Designing a minibinder for a pyruvate/2-oxoacid:ferredoxin oxidoreductase subunit

The target was the alpha subunit of a pyruvate/2-oxoacid:ferredoxin oxidoreductase from the Terrabacteria group, possibly just one domain of it.

Target sequence: MSYDPANHDFMVRTRQAKIDGIEVPDLDVDDPHGDAHVLVLGWGSTYGPVTAAVRRLRAGGSSVAQAHLRHLNPFPKNLGEVLKRYDKVIVPEMNLGQLALLLRARYLIDAHSYTQVNGMPFKAEQLATTIREVLDAQ

Starting binder: QERIVYETPNMKIRLRVDEDGNANAIIKIKYKGLPPLRIIQEGNAKDFTDEELEEIIEQAKALQ

The predicted pose of the binder on its target:
Amino acid sequence: MSYDPANHDFMVRTRQAKIDGIEVPDLDVDDPHGDAHVLVLGWGSTYGPVTAAVRRLRAGGSSVAQAHLRHLNPFPKNLGEVLKRYDKVIVPEMNLGQLALLLRARYLIDAHSYTQVNGMPFKAEQLATTIREVLDAQ
Amino acid sequence: QERIVYETPNMKIRLRVDEDGNANAIIKIKYKGLPPLRIIQEGNAKDFTDEELEEIIEQAKALQ
Repeated sequence: MSYDPANHDFMVRTRQAKIDGIEVPDLDVDDPHGDAHVLVLGWGSTYGPVTAAVRRLRAGGSSVAQAHLRHLNPFPKNLGEVLKRYDKVIVPEMNLGQLALLLRARYLIDAHSYTQVNGMPFKAEQLATTIREVLDAQ
Repeated sequence: QERIVYETPNMKIRLRVDEDGNANAIIKIKYKGLPPLRIIQEGNAKDFTDEELEEIIEQAKALQ
């Protein structure tokens, strides 16, 4: 009846950032050889598991780019440019497809959502396996 | 091992289970005039109960 405490906190923080005029830094992209076809774009608490998954893939010889969003509203000004560099964007997220849908609608890119059942923490090995399947389908 | 959990002309949800008991719900939602949205929800086979699959179906419908 009232509001979801987590959703309310998100809305308050978003509103404050907009009012304060806070500039969001450009997104850094980790693409060591500049030749990746797939970008893994994480947000918030996904950083550790995503980093571990990407490290595992690279150790196995795969080329994959990684970026991590620290701000969702406003997005970094270069986000659209970054996303459009890649054939596929994989979005590990805690909600079923919501960030991927927003990115797809805003920037018209092919974003794939990757989530965990019941909000469980990501397992780096499973995430790496899923990313590898996307890479192999190229 | 893979089975279809839910299917309409604009939405397909499959459940894939590997030999180690890892499972993915694979969701594809078609939109008129837009690329399809593709979602993978990962877990263990035991986590994808009938109740959880119904919740996934309802959440996927809300994205339409």

All structures and outcomes here came from computational prediction, not measurement, and real binding may differ.

The first round tried Q41L, in the binder's fourth strand, and binding was predicted to be on par with the starting design's. The glutamine had hydrogen-bonded to the target's T115 and lain against L96, Q116 and V117. Leucine gave up that bond and rested on L96 and T115, so a greasy contact may have compensated for a polar one. The starting design remained the running best.

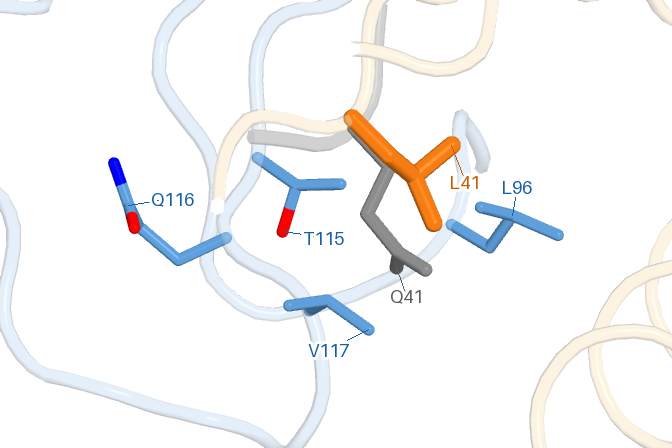
Q41L beside the target's L96, T115, Q116 and V117, with the old side chain in gray, the new one in orange and target residues in blue. The close-ups each come from a single predicted structure, whose polar contacts are dashed; the description keeps to bonds found in a majority of the models.

I27F/P36H/I39L/E42F, in round two, was likely a major setback. The model could not place this binder reliably, leaving no new contacts to read. Both isoleucines had leaned on the target's L96, E42 had hydrogen-bonded to its Y114, and P36 had only grazed its R104. Reshaping the hydrophobic contact may have spoiled the fit, but no one mutation could be blamed.

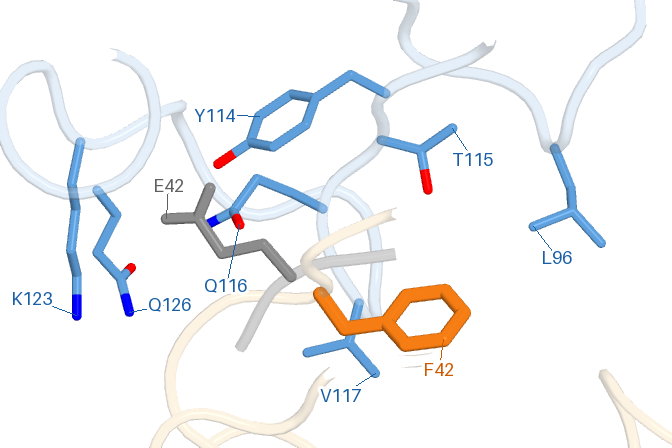
E42F, with the variant overlaid on the earlier design's pose, near target residues including Y114, T115 and Q126.

Following R16E/E42K/F48M/Q59E in round three, predicted binding was sharply reduced, again without a trustworthy pose. The binder's R16 had formed a salt bridge with the target's E133, which a glutamate would tend to repel. The other mutations reversed the charge beside the target's Y114 and altered side chains resting on its V117 and L96. The variant was dropped.

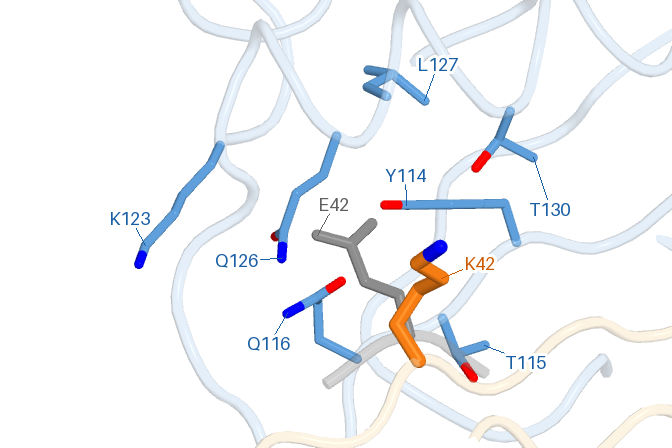
E42K with the target's Y114, T115, Q126 and T130 among the surrounding residues.

For round four's N24K variant, the model expected stronger binding than the running best's. The asparagine, in the binder's third strand, had made no lasting contact. Lysine reached a target helix, hydrogen-bonding to T130 and forming a salt bridge with E133. Its length and positive charge probably suited that acidic spot, and this variant became the running best.

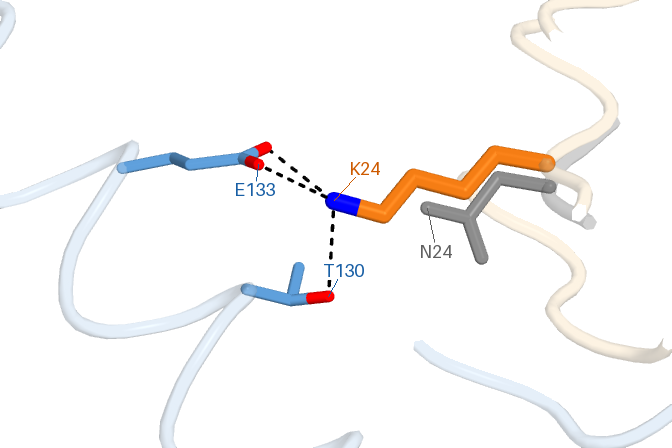
N24K and the target's T130 and E133.

N44S/A60Y, in round five, was likely a setback. Neither residue at binder position 44 engaged the target steadily. In the binder's helix, A60 had only brushed the target's L96, whereas tyrosine pressed against it and hydrogen-bonded to its backbone. However, the binder's I27 and I39 lost their hold on L96, suggesting that the ring crowded out existing contacts. Neither mutation was kept.

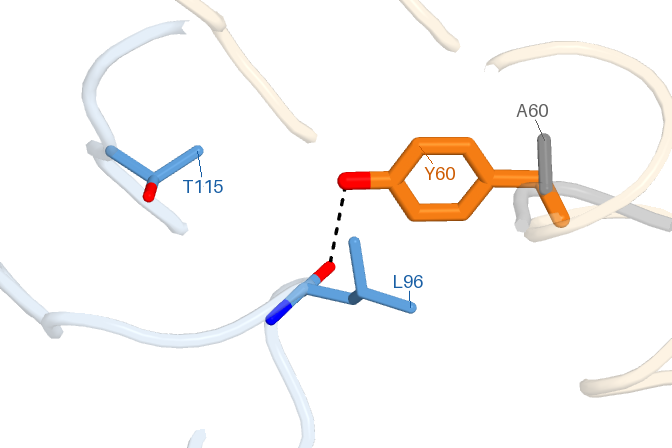
A60Y next to the target's L96 and T115.

Following I27L/L37V/I40V/Q59M in round six, predicted binding fell steeply and the binder had no dependable placement. I27 and Q59 had touched the target's L96, L37 had nestled against its A100, L101 and R104, and I40 had covered its Y114 and T130. The swaps looked mild, but both valines shortened side chains in the strand that paired with the target, possibly loosening the fit.

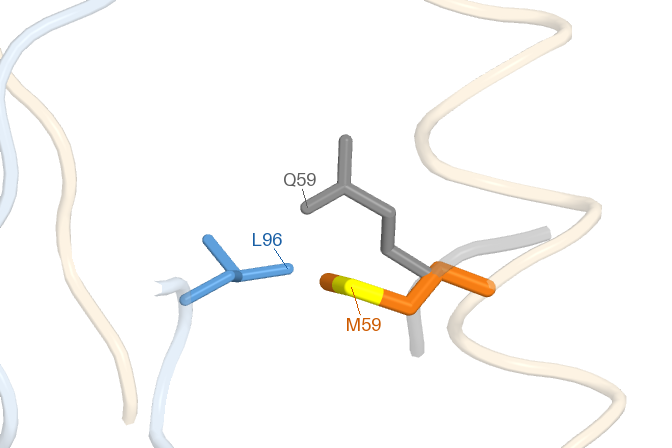
Q59M near the target's L96, with the variant superimposed on the earlier design's pose.

For the R38A variant in round seven, the model put binding level with the running best's. Alanine preserved both the contact with the target's H112 and the backbone hydrogen bonding to S113. The arginine's salt bridge to the target's D110, present at the start, was already absent from the running best. This position seemed to contribute mainly through its backbone, and the running best stayed as it was.

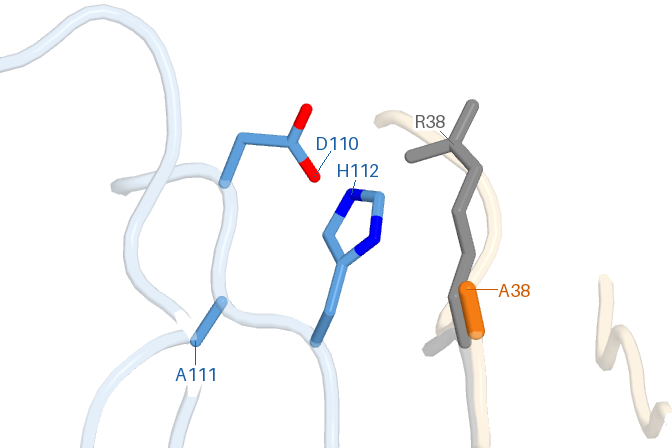
R38A alongside the target's D110, A111 and H112.

R38H/E42G, in round eight, was likely an improvement. Histidine kept the arginine's contacts. Glycine surrendered the glutamate's side-chain contacts with the target's Y114, Q126 and T130, but retained the backbone bonds to T115, Q116 and V117. Meanwhile, the binder's D18 and D20 reached the target's T129, and E19 formed a salt bridge with its R132. Removing a side chain may have let the binder settle closer to that helix, though neither mutation was tested alone. Both were carried forward.

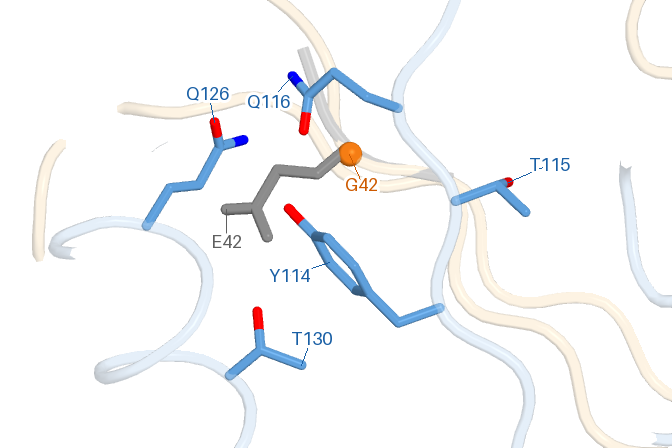
E42G facing the target's Y114, T115, Q116, Q126 and T130.

Following Q41M/K46E in round nine, predicted binding was enhanced. Methionine traded the glutamine's hydrogen bonds for close contact along the target's T115, Q116 and V117, a surface its flexible, nonpolar chain may have suited. Binder loop position 46 made no stable contact before or after, but could have mattered through charge. The pair joined the running best, even though the binder's R16 and E19 lost their salt bridges.

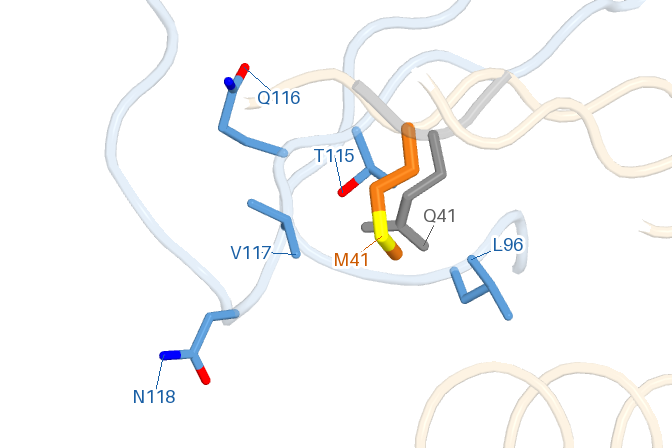
Q41M among the target's L96, T115, Q116, V117 and N118.

For round ten's P35Q/I39T variant, expected binding was far weaker than the running best's, and no convincing complex emerged. The backbone of the binder's P35 had hydrogen-bonded to the target's R104, and I39 had sat against its L96, G97 and S113. Losing proline could have slackened the loop, while threonine put a smaller, polar group into a largely hydrophobic contact.

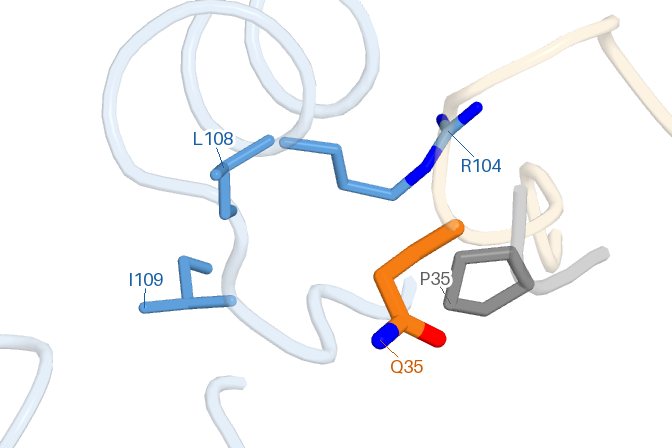
P35Q near the target's R104, L108 and I109.

N22T/I27N/I39V/Q59K, in round eleven, was likely a large step backward, with the pose once more uncertain. N22 had hydrogen-bonded to the target's Q126, and the other positions bordered its L96. Making that neighborhood more polar while trimming I39 may have left the leucine poorly covered. This variant was set aside too.

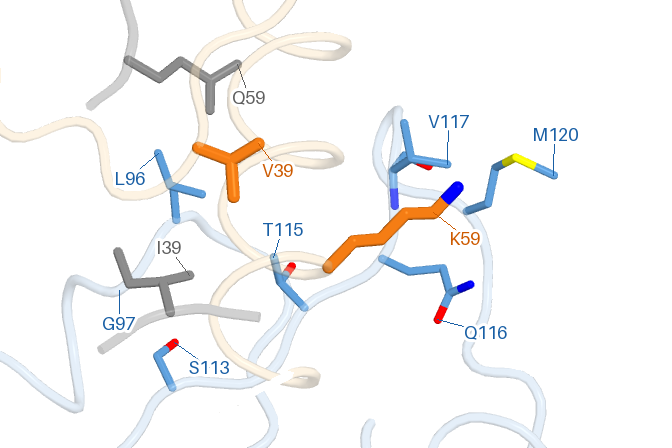
I39V and Q59K, with the variant placed on the earlier design's pose, around target residues including L96, G97 and S113.

Following Y31T/N44R/E52M/E55R in round twelve, predicted binding improved. The loop tyrosine had lain against the target's L101 and R104, and threonine instead hydrogen-bonded to R104. In the binder's helix, E52 had scarcely reached the target's N118, while methionine settled on V117, a natural nonpolar partner. Neither arginine made a steady contact, and N44's bond to the target's K123 disappeared. The binder's H38 also extended the backbone pairing to the target's A111. All four mutations entered the running best, with the credit undivided.

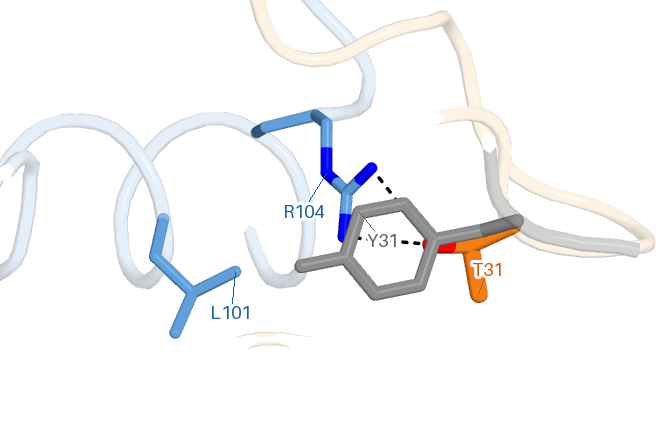
Y31T beside the target's L101 and R104.

For the K24R/M41Q/G42F/M52E variant in round thirteen, the model expected weaker binding than the running best's. Arginine kept the salt bridge to the target's E133 but lost lysine's bond to T130. Phenylalanine added contacts with the target's Y114, Q126 and T130, and both restored polar residues still touched its V117. The contacts did not clearly explain the decline, though swapping out methionines beside a valine may have contributed. The variant was not kept.

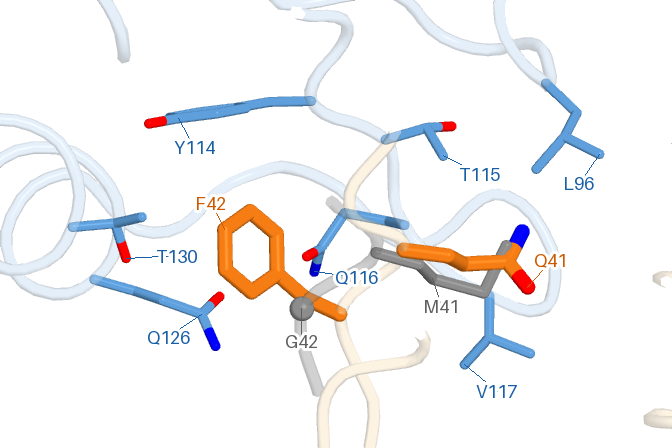
G42F and M41Q with target residues including Y114, T115, V117, Q126 and T130.

T31I/L37P/I56M/Q59E, in round fourteen, was likely a severe setback. Isoleucine touched the target's L101 but could not make threonine's bond to R104. Proline held on to L101 while losing the leucine's contacts with A100 and R104, and the binder's L34 and P35 also slipped off R104. Position 56 still only skimmed the target's L96, and E59 moved against it. Proline fits poorly in strands and was a plausible, unproven cause.

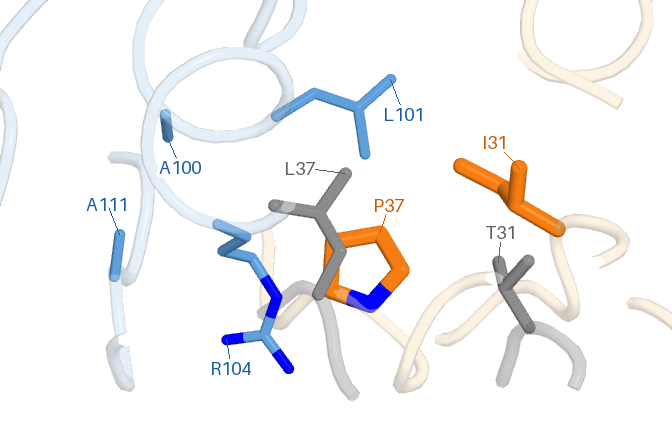
L37P and T31I near the target's A100, L101, R104 and A111.

Following G43A in round fifteen, predicted binding was greatly reduced. The glycine had lightly touched the target's Q116, V117 and Q126. Alanine pressed on V117, while the binder's D47 lost contact with that valine and I39 with the target's G97. These small shifts hardly accounted for so large a drop. Perhaps the strand had no room for a methyl group, or needed a backbone shape that glycine adopts more easily. The glycine stayed.

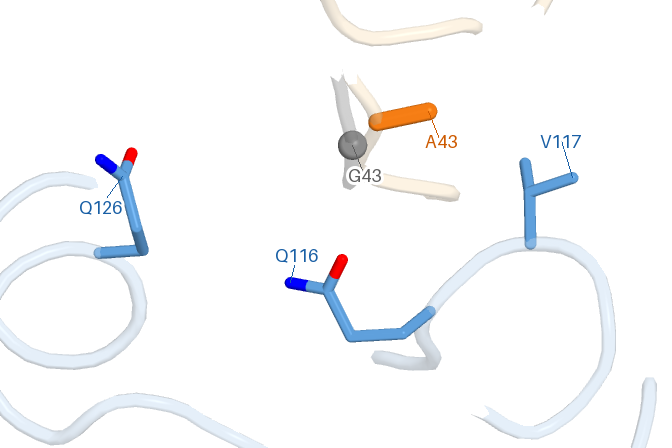
G43A by the target's Q116, V117 and Q126.

For round sixteen's I40V/M41K variant, predicted binding was much weaker than the running best's. Valine kept the backbone pairing and the contact with the target's Y114, but no longer reached T130. Lysine hydrogen-bonded to the target's T115 yet lost methionine's snug fit along T115 to V117. The binder's I39 and L63 also came away from the target's L96, suggesting a broader loosening.

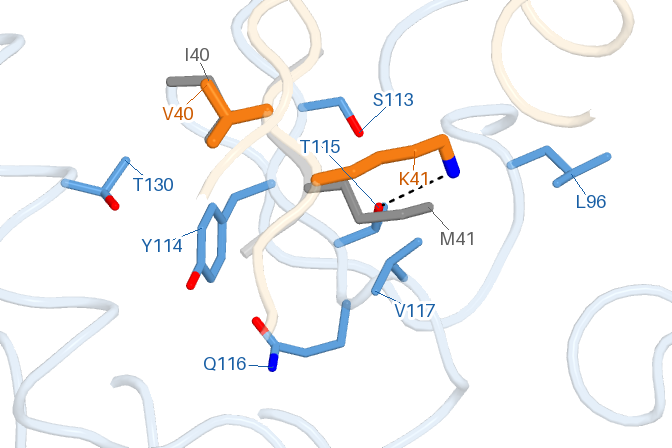
I40V and M41K against target residues including L96, Y114, T115, V117 and T130.

The best design overall came from round twelve and carried N24K/Y31T/R38H/Q41M/E42G/N44R/K46E/E52M/E55R. It was predicted to bind far better than the start, with a confidently modelled interface.

Final binder: QERIVYETPNMKIRLRVDEDGNAKAIIKIKTKGLPPLHIIMGGRAEDFTDEMLERIIEQAKALQ

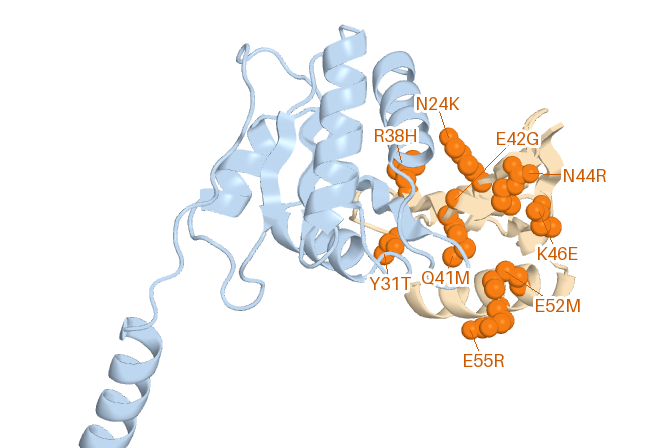
The whole final complex, with the target in pale blue, the binder in pale orange and side chains that differ from the start as orange spheres.

For this target, the predictions favored a binder strand, positions 38 to 42, paired through its backbone with the target's A111 to V117. Nonpolar side chains flanked that pairing: L37 against the target's A100 and L101, I39 with I27 and L63 around its L96, I40 over its Y114 and T130, and M41, F48 and M52 around its V117. At the edges, the predictions favored lysine at binder position 24 for the target's T130 and E133, and a loop with T31 and P35 hydrogen-bonding to its R104. Position 38 tolerated quite different side chains, and the best design had glycines at 42 and 43.

The clearest change to avoid was adding a side chain at binder position 43. Every variant that altered L37, I39 or I40 also fared far worse in the predictions, though always alongside other mutations. Aromatic rings at 42 or 60 and lysine at 41 likewise appeared only in combinations predicted to bind more weakly, even when they made contacts of their own.